The target here was a DNA polymerase ligase N-terminal domain-containing protein from Actinoplanes, and the chain used may be only one domain of it. The binder was a minibinder of 94 residues. Every structure and every effect on binding described below came from computer prediction, a reasonable guess at best, and nothing was measured.

Target sequence: MEPAFVLHDHRKPRPHFDLRLEEDGVLRSWAVPRGLPTDPARNRLAVAVPDHDLDHLTYTDADKSIADIGWWQEEDRNDKRIVFTLHGRDGSHRYALIHTDGVNWLLHRTKEQPR
Starting binder sequence: QQQQQQQQQQAEFEGIDLDNDEEWERAALAALFNPDTSLDTIIFSFKSPRMRRRFISFMLDMLEEREDAEYYILDDLEEEERLSAKKSRRRRRQ

A model of the two together, with the target as the first chain:
Amino acid sequence: MEPAFVLHDHRKPRPHFDLRLEEDGVLRSWAVPRGLPTDPARNRLAVAVPDHDLDHLTYTDADKSIADIGWWQEEDRNDKRIVFTLHGRDGSHRYALIHTDGVNWLLHRTKEQPR
Amino acid sequence: QQQQQQQQQQAEFEGIDLDNDEEWERAALAALFNPDTSLDTIIFSFKSPRMRRRFISFMLDMLEEREDAEYYILDDLEEEERLSAKKSRRRRRQ
């Protein structure tokens, strides 16, 4: 019912993260080398990558683990941005993915957060 | 409405409103990866030394993050090719 999300932590070839959001039967995916932002004043780069099959939601191996998993909720959307809340293992946090050009997006942590 | 087109022509960092962080960073990131852009010209077009430093800091963060992402993506594609070959995907032309 609620769409799933996963944040994968991939250790090779170098530490990095992938954010995946379930939508329309696939996992919309971004590489997020520095992970989710924690400071509303410091955005992170998110690079759009091809969609993944839903079975990738729980995929792990020796070099790839699940840093966070749960469900997500769209708060607002237009042609340039998606505002959403991730409901993960240790609470809920709100972000925005802001499209700039091509595959380059900004990932922003909003100042206002859910309880 | 005509103001939007004029502002877009003029807002290549010479007059971007610093209080609109989203628009500023969108423009900065787009300019950073535009091959026709002279980063030196942009850096020295800022009216405020504080905003110049902010742009440089943002640029360095984004370049580093993009370099890491490209390295990861290339390695992941190579791994996917190895996994596909193991699954006997011989239907593709050689």
């Amino acid at each position: 019912m609620e769409p799933a999300f996963v944040l994968h932590d991939h250790r090779k070839p170098r530490p990095h993260f992938d954010l995946r959001l379930e939508e329309d039967g696939v996992l919309r995916s971004w590489a997020v080398p520095r992970g989710l932002p924690t400071d509303p004043a410091r955005n992170r780069l998110a690079v759009a990558v091809p969609d993944h099959d839903l079975d990738h939601l729980t995929y792990t191996d020796a070099d790839k683990s699940i840093a966070d998993i749960g469900w997500w909720q769209e708060e607002d959307r237009n042609d340039k941005r998606i505002v959403f809340t991730l409901h993960g293992r240790d609470g809920s946090h709100r972000y925005a993915l802001i499209h700039t050009d091509g595959v380059n997006w900004l990932l922003h942590r909003t100042k206002e957060q859910p309880r | 409405q005509q103001q939007q087109q004029q502002q877009q022509q003029q807002a290549e960092f010479e007059g971007i409103d610093l209080d609109n962080d989203e628009e500023w960073e969108r423009a900065a990131l787009a300019a950073l990866f535009n091959p026709d852009t002279s980063l030196d010209t942009i850096i020295f077009s800022f009216k405020s030394p504080r905003m110049r430093r902010r742009f440089i800091s943002f640029m360095l963060d984004m370049l580093e993050e993009r370099e890491d992402a490209e390295y990861y993506i290339l390695d992941d594609l190579e791994e996917e090719e190895r996994l596909s070959a193991k699954k006997s995907r011989r239907r593709r032309r050689q």

The starting design lay across the target mainly through two of its helices, the second and the fourth. On helix 2, the binder's Leu29 sat against the target's Leu45, Thr100 and Leu106, Phe33 lay against Asn104, and Glu25 was hydrogen-bonded to Asn43. Helix 4 covered more ground. At one end, Phe58 touched Leu106 and Met62 touched Leu45. Along its middle, the binder's acids faced a basic patch of the target: Asp61 was paired with Arg42, Glu64 and Asp68 with Arg34, and Glu65 with Arg44. Further on, Tyr72 rested on Pro13 and His16, and Ile73 on Val47 and Val49. The interface thus combined greasy contacts with a band of charge pairs. Substitutions were then tried in turn, each on the best design so far, called the baseline.

The first variant carried Phe58Tyr/Asp61Arg/Asp76Ser, all on helix 4. In the baseline, Phe58 lay against the target's Leu106, Asp61 formed a salt bridge with Arg42, and Asp76 only grazed Lys64. The binder bearing Phe58Tyr/Asp61Arg/Asp76Ser was predicted to engage the target less tightly than the baseline, which stayed as it was. The model did not place this variant reliably, so its new contacts cannot be read. One likely contributor was Asp61Arg, which set a positive charge near the target's Arg42, but the three substitutions were not separated.

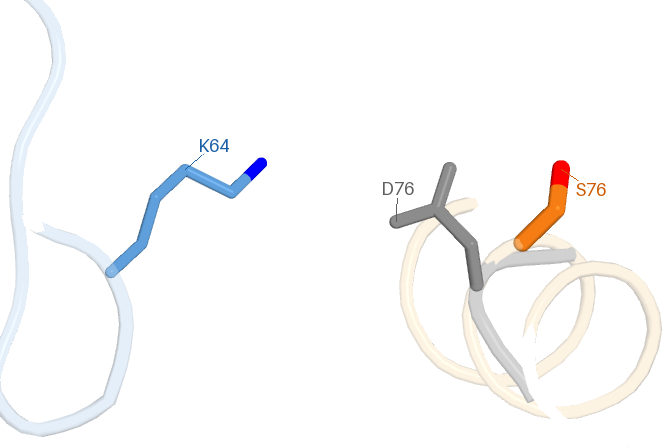
Asp76Ser laid onto the earlier design's pose near the target's Lys64, with the old side chain gray, the new one orange and the target blue. These views use one predicted model apiece and draw its polar contacts as dashes; the text goes by what most predictions agree on, which may be fewer bonds.

The next variant combined Phe58Trp/Ala69Val/Ile73Met. Phe58 touched Leu106, Ala69 sat against the target's Pro33 and Val47, and Ile73 against Val47 and Val49. The Phe58Trp/Ala69Val/Ile73Met variant was predicted to lose affinity, and the baseline was kept. Again no dependable placement emerged. All three new side chains were still largely hydrophobic, so the difficulty may have been one of size or shape, though which position caused it is unknown.

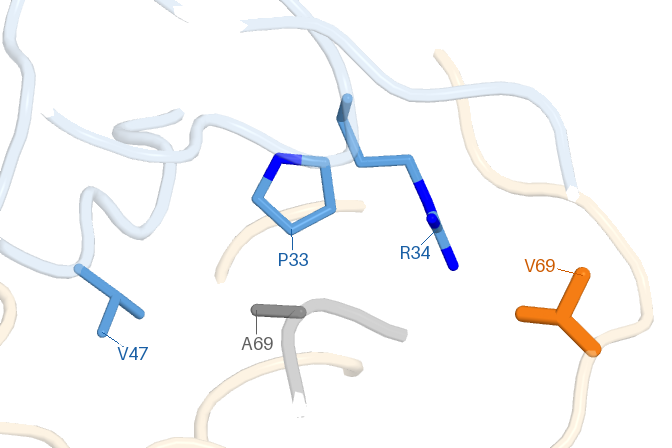
Ala69Val laid onto the earlier design's pose, with the target's Pro33, Arg34 and Val47.

Asp68Glu was tested alone. Asp68, midway along helix 4, touched the target's Pro33 and formed a salt bridge with Arg34. The affinity of the Asp68Glu variant probably rose above that of the baseline, so Glu68 was carried forward. The salt bridge with Arg34 remained, while the contact with Pro33 was no longer seen. Elsewhere, the binder's Arg66 now reached Val47 and Tyr71 lost its contact with Pro13. Glutamate has the same charge on a longer side chain, and that extra length may have suited this basic patch.

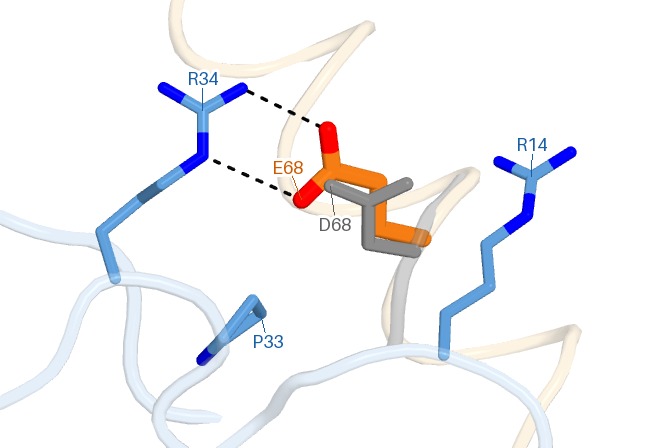
Asp68Glu beside the target's Arg14, Pro33 and Arg34.

Phe58Tyr then appeared by itself. As before, Phe58 was in contact with the target's Leu106. The Phe58Tyr variant showed much poorer predicted binding, and phenylalanine was retained. The new tyrosine had no trustworthy placement. The two side chains differ by a single hydroxyl group, so the probable reason is that added polarity was unwelcome beside a leucine.

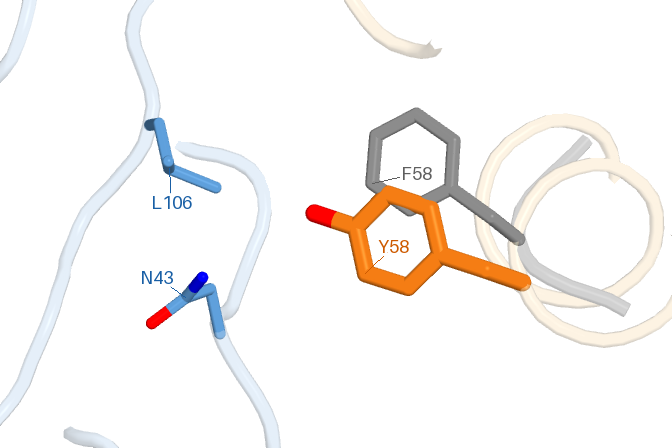
Phe58Tyr near the target's Asn43 and Leu106.

The following variant paired Glu25Ser on helix 2 with Asp75Leu on helix 4. Glu25 was hydrogen-bonded to the target's Asn43 and packed against it, whereas Asp75 made only slight contact with Pro13. The predicted affinity conferred by Glu25Ser/Asp75Leu trailed that of the baseline, which was left unchanged. Ser25 kept the hydrogen bond to Asn43, and Leu75 gained a contact with Pro13. Against that, Arg66 lost Val47 and Tyr72 lost Pro33. These shifts do not clearly account for the result, and the two substitutions were not tested apart.

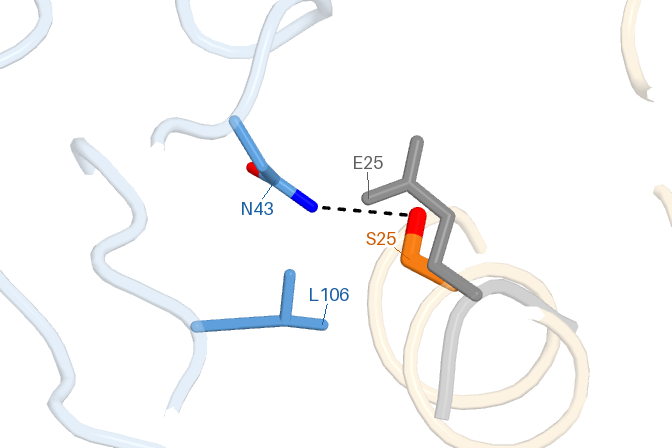
Glu25Ser near the target's Asn43 and Leu106.

Position 25 changed again in Glu25Gly/Tyr71Gln. Glu25 had the same contacts with Asn43, while Tyr71, on helix 4, merely brushed Pro13. The binder bearing Glu25Gly/Tyr71Gln was predicted to engage the target far more tightly than the baseline, and both substitutions were carried forward. Neither new residue made much contact of its own: Gly25 lay only lightly near Asn43 and Leu106, and Gln71 near Pro13. The binder's Asp21, however, now touched Pro40 and Ala41, and its backbone was hydrogen-bonded to Asn43. Those contacts may have contributed, but they do not show which substitution mattered. The contacts from Arg66 to Val47 and from Tyr72 to Pro33 were lost here too, so their loss need not be harmful.

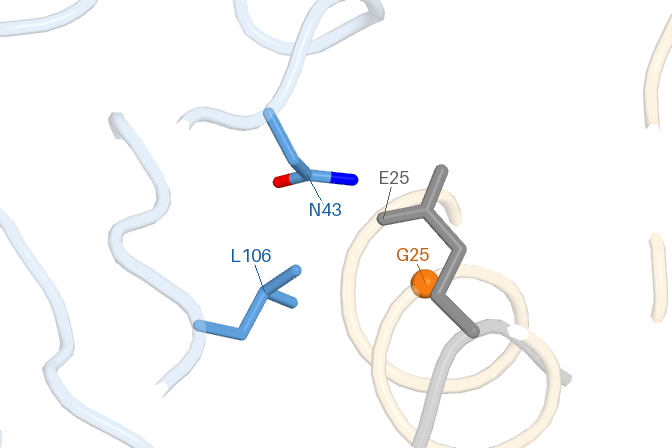
Glu25Gly near the target's Asn43 and Leu106.

Three helix 4 positions changed together in Glu65Tyr/Glu68His/Tyr72Leu. Glu65 packed against Arg34 and Leu45, formed a salt bridge with Arg44 and was hydrogen-bonded to the backbone of Leu45. Glu68 was paired with Arg34 and touched Pro33, and Tyr72 met Pro13 and His16. The Glu65Tyr/Glu68His/Tyr72Leu variant was predicted to lose a great deal of affinity, and the baseline stood. Its placement was not reliable. Two acids facing arginines had gone at once, a plausible reason, although the share of each substitution is unknown.

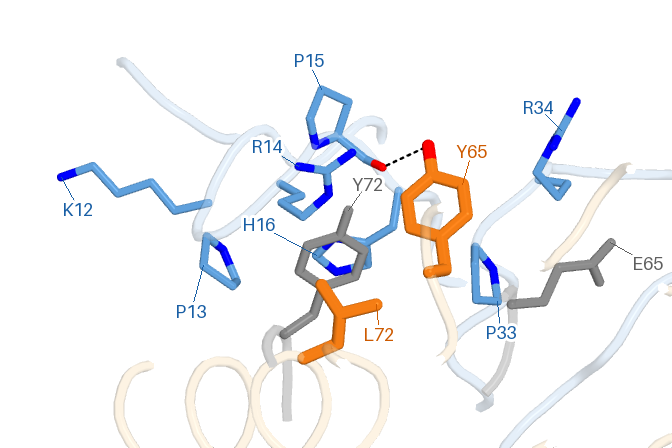
Tyr72Leu and Glu65Tyr among target residues 12 to 16, Pro33 and Arg34.

Tyr72Ile was tried alone. Tyr72 rested on the target's Pro13 and His16. The affinity of the Tyr72Ile variant probably stayed level with that of the baseline, and tyrosine was kept. Ile72 still touched His16 but no longer Pro13. Since isoleucine is also hydrophobic, it probably preserved enough of the contact for the aromatic ring to be dispensable in this setting.

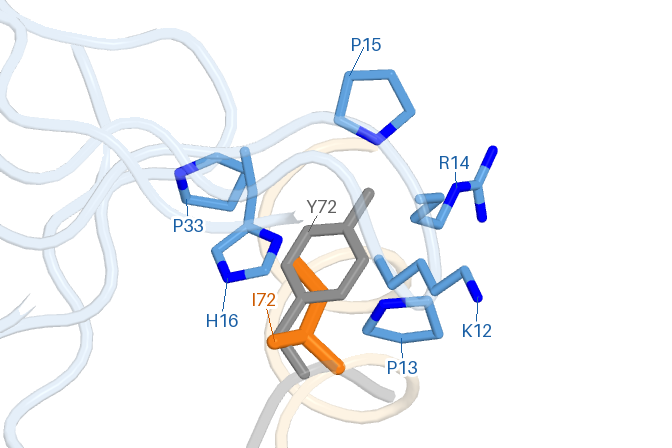
Tyr72Ile among target residues 12 to 16 and Pro33.

Tyr72Ile returned alongside Glu80Tyr. Tyr72 had the contacts just described, and Glu80, further along helix 4, lay against the target's His52. The Tyr72Ile/Glu80Tyr variant showed poorer predicted binding, so neither substitution was adopted. Ile72 touched both Pro13 and His16, Tyr80 lay against Pro50, and Glu68 gained a contact with Arg14. Meanwhile Leu29 lost Trp105, Ala69 lost Pro33 and Ile73 lost Val49. As Tyr72Ile alone had been neutral, the shortfall probably came from Glu80Tyr or from the pairing, perhaps through those lost hydrophobic contacts.

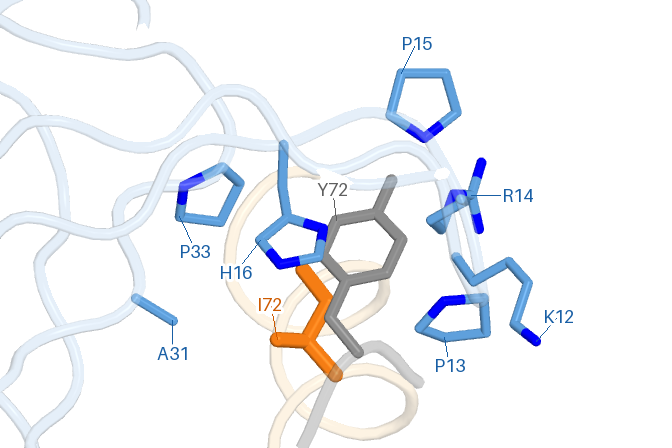
Tyr72Ile among target residues 12 to 16, Ala31 and Pro33.

Helix 2 was altered at three places by Gly25Asp/Leu29Phe/Phe33His. Gly25 had little contact, Leu29 sat against the target's Leu45, Thr100, Trp105 and Leu106, and Phe33 lay against Asn104. The predicted affinity conferred by Gly25Asp/Leu29Phe/Phe33His trailed that of the baseline by a wide margin, and the baseline was unchanged. No reliable contacts could be assigned. The bulkier ring at 29 and the more polar one at 33 may both have disturbed the packing, but the test did not divide the blame.

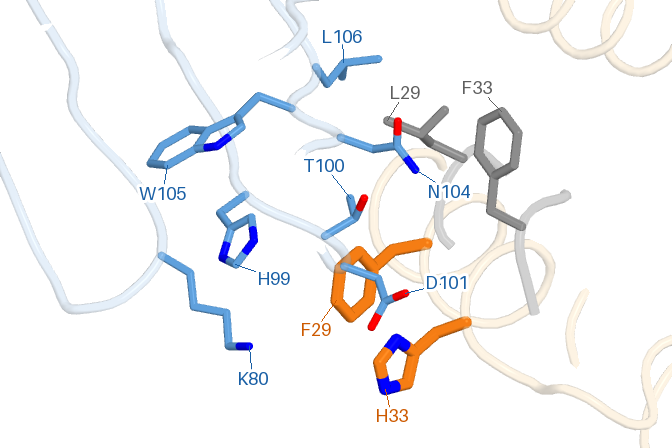
Leu29Phe and Phe33His laid onto the earlier design's pose, near target residues including Thr100, Asn104, Trp105 and Leu106.

Phe33Leu followed as a single substitution. Phe33, near the end of helix 2, touched the target's Asn104. The binder bearing Phe33Leu was predicted to engage the target far less tightly than the baseline, and phenylalanine stayed. The model gave no dependable position for the leucine. Leucine is hydrophobic but smaller and not aromatic, so this site probably depended on the bulk or the ring of phenylalanine.

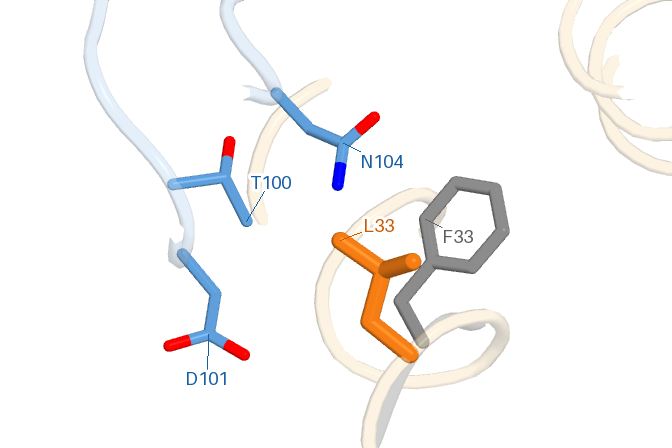
Phe33Leu near the target's Thr100, Asp101 and Asn104.

The next variant held Glu65Gln/Glu80Tyr/Ser88Phe. Glu65 had its contacts with Arg34 and Leu45 and its salt bridge with Arg44, Glu80 touched His52, and Ser88 had no steady contact with the target. The Glu65Gln/Glu80Tyr/Ser88Phe variant was predicted to gain affinity, and all three substitutions joined the baseline. Gln65 gave up the charge pair but kept its packing and its hydrogen bond to the backbone of Leu45. Tyr80 now touched His52 and His56 and was hydrogen-bonded to Asp53, including its backbone. Phe88 still met nothing steadily. Elsewhere, Asp61 was paired with Arg34, Met62 reached Asn43 and Asp76 was hydrogen-bonded to His16, while Ala69 lost Val47. Tyrosine's mix of ring and hydroxyl plausibly helped at 80, but the substitutions were not isolated.

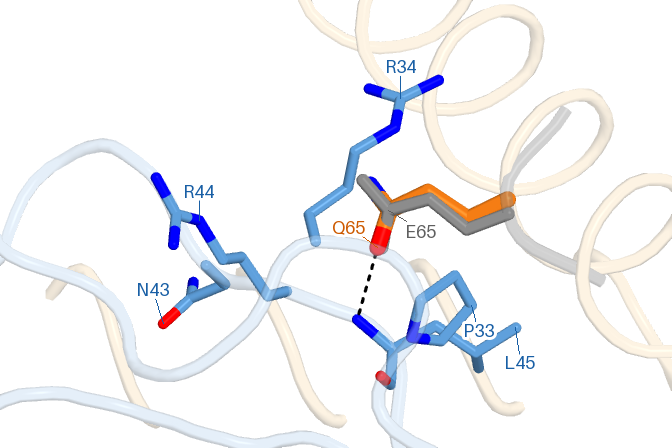
Glu65Gln near the target's Pro33, Arg34, Asn43, Arg44 and Leu45.

Asp21Asn/Arg26Ala changed helix 2. Asp21 touched the target's Pro40 and Ala41, with its backbone hydrogen-bonded to Asn43, and Arg26 lay against Ile98. The affinity of the Asp21Asn/Arg26Ala variant probably stayed level with that of the baseline, which was retained. Asn21 kept Ala41 and the backbone hydrogen bond but lost Pro40, and Ala26 still touched Ile98. With most contacts preserved, neither original charge appeared essential.

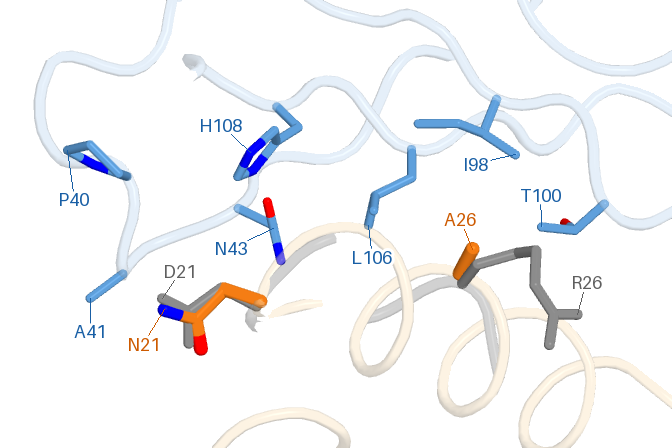
Asp21Asn and Arg26Ala near target residues including Pro40, Ala41, Asn43 and Ile98.

Glu68Gly was examined alone. Glu68 formed a salt bridge with the target's Arg34. The Glu68Gly variant showed much poorer predicted binding, and glutamate was kept. Gly68 made no steady contact, and the whole binder shifted on the target. Leu29 lost Trp105, Ala69 lost Pro33 and Ile73 lost Ala31. Glycine has no charged side chain to answer Arg34, which is the likeliest root of the loss.

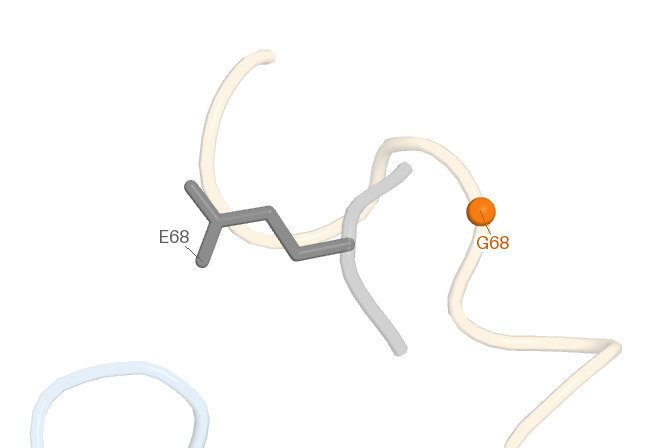
Glu68Gly, with the old binder laid onto the new pose and no target residue close enough to be drawn.

Lys87Arg altered the far end of helix 4. Lys87 formed salt bridges with the target's Asp53 and Asp55 and packed against Asp55. The predicted affinity conferred by Lys87Arg about equaled that of the baseline, and lysine remained. Arg87 still packed against Asp55, though the salt bridges were no longer registered. Gln71 gained a hydrogen bond to Arg14, and Ala69 lost Pro33. Both side chains are positively charged, which probably explains why the exchange was tolerated beside these acids.

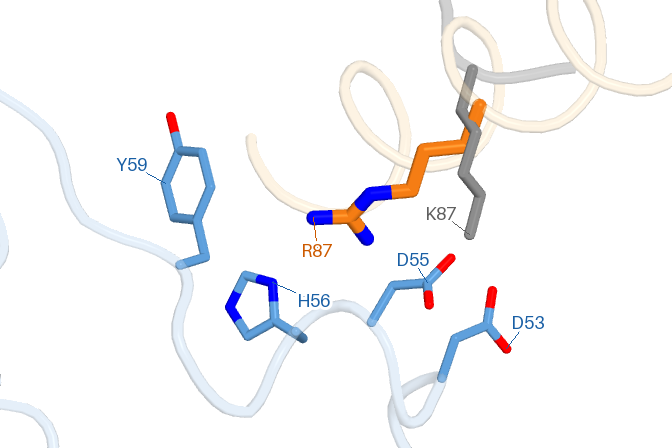
Lys87Arg near the target's Asp53, Asp55, His56 and Tyr59.

Tyr72Ile came back with Asp75Ser. Tyr72 now rested on the target's Pro13, His16, Ala31 and Pro33, while Asp75 had no steady contact. The binder bearing Tyr72Ile/Asp75Ser was predicted to engage the target less tightly than the baseline, so both original residues were kept. Ile72 held only His16 and Pro33. Ser75 touched Pro13, Glu79 formed a salt bridge with Lys64, and Tyr80 touched Pro50. Leu29 lost Trp105, Ala69 lost Pro33 and Ile73 lost Ala31. Isoleucine's smaller surface may have cost more here, where tyrosine had wider contact, but Asp75Ser could also have contributed.

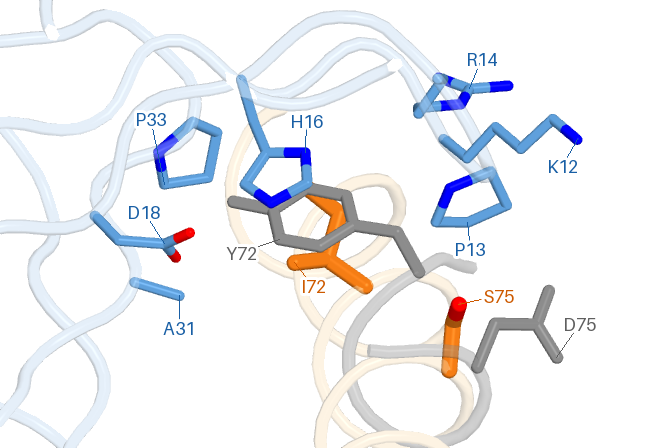
Tyr72Ile and Asp75Ser near target residues including Pro13, His16, Ala31 and Pro33.

Another variant combined Asn34His/Ile73Leu/Asp76Tyr. Asn34, in a loop, had no steady contact. Ile73 sat against the target's Ala31, Val47 and Val49, and Asp76 was hydrogen-bonded to His16 despite having the like-charged Asp18 nearby. The Asn34His/Ile73Leu/Asp76Tyr variant was predicted to lose a great deal of affinity, and the baseline was unchanged. No reliable placement was obtained. The much larger side chain at 76 may have fitted poorly, but the three effects cannot be told apart.

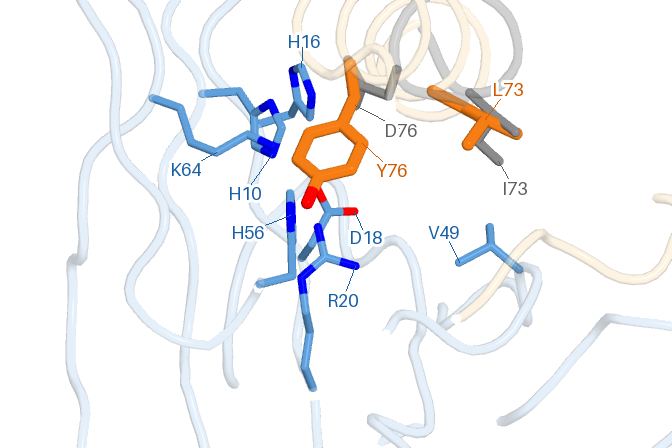
Asp76Tyr and Ile73Leu laid onto the earlier design's pose, near target residues including His16, Asp18 and Val49.

Asp21Leu/Glu68Asp touched both helices. Asp21 had its contacts with Pro40 and Ala41 and its backbone hydrogen bond to Asn43, and Glu68 was paired with Arg34. The affinity of the Asp21Leu/Glu68Asp variant probably sank far below that of the baseline, and neither substitution was kept. Leu21 turned to Asn43, Ile98 and His108, losing its earlier contacts. Asp68 formed salt bridges with both Arg14 and Arg34, so a missing charge pair does not explain the result. Leu29 lost Trp105, Ala30 lost Thr100 and Met62 lost Asn43, which suggests that packing between the helices and the target had loosened.

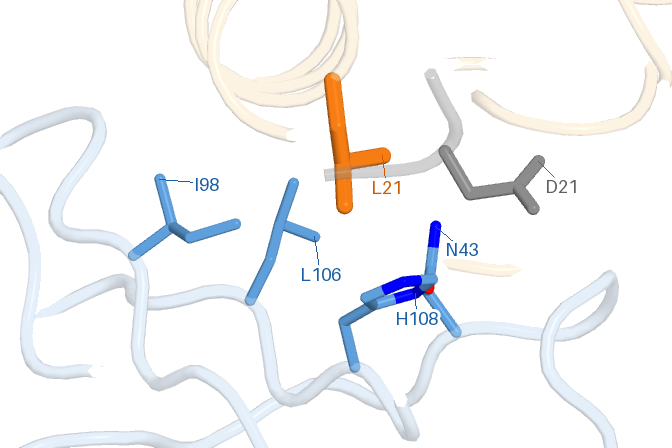
Asp21Leu, with the old binder laid onto the new pose, near the target's Asn43, Ile98, Leu106 and His108.

The best design overall was therefore the baseline carrying Glu25Gly, Glu65Gln, Asp68Glu, Tyr71Gln, Glu80Tyr and Ser88Phe. Its predicted affinity was far above that of the starting design, and the model placed its interface with confidence.

Final binder sequence: QQQQQQQQQQAEFEGIDLDNDEEWGRAALAALFNPDTSLDTIIFSFKSPRMRRRFISFMLDMLEQREEAEQYILDDLEEYERLSAKKFRRRRRQ

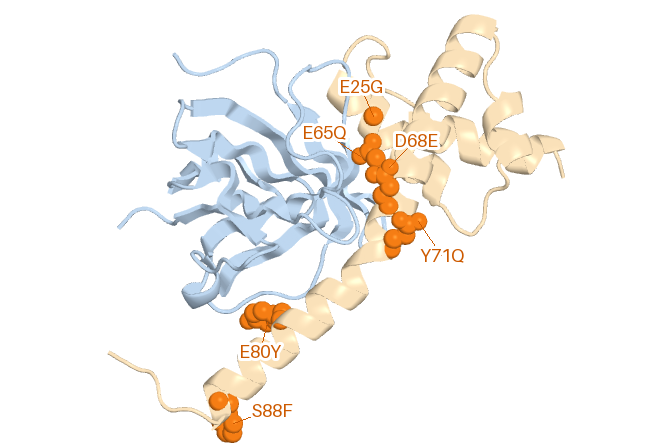
The whole final complex, with the target pale blue, the binder pale orange and the side chains that differ from the start as orange spheres.

The predictions favor a binder that meets this target with two kinds of surface. The first is hydrophobic. Phe33, against Asn104, and Phe58, against Leu106, should stay phenylalanine: leucine at 33 and tyrosine at 58 were each predicted, alone, to be very costly. Leu29 and Ile73 also fill greasy contacts, and every variant that changed them fared worse, though always in company with other substitutions. Loss of the contact between Leu29 and the target's Trp105 accompanied several weaker variants, making it a useful warning sign rather than a proven cause. Position 72 wants a hydrophobic side chain; tyrosine is the safer choice, since isoleucine was neutral alone but part of two weaker pairs.

The second surface is acidic, facing the target's Arg34 and its neighbors. Glutamate is favored at 68: it improved on aspartate when tested alone, and glycine there was very costly. Asp61 and Glu64 belong to the same band, and a positive charge at 61 is best avoided, although arginine was tried there only within a group. Not every acid was needed, since glutamine at 65 appeared in an improved variant while keeping its contacts with Arg34 and Leu45.

Near the target's Asp53 and Asp55, a positive side chain at 87 is favored, with lysine and arginine about equal. Tyrosine at 80 can reach His52, Asp53 and His56, but its benefit remains uncertain, because it appeared in one stronger and one weaker combination. Glycine at 25 and glutamine at 71 came with a large predicted gain, but only as a pair. At 21, asparagine was tolerated together with alanine at 26, whereas leucine came with a large loss alongside Glu68Asp. Above all, the predictions advise against trimming the phenylalanines, adding polarity at 58 or removing the charge at 68.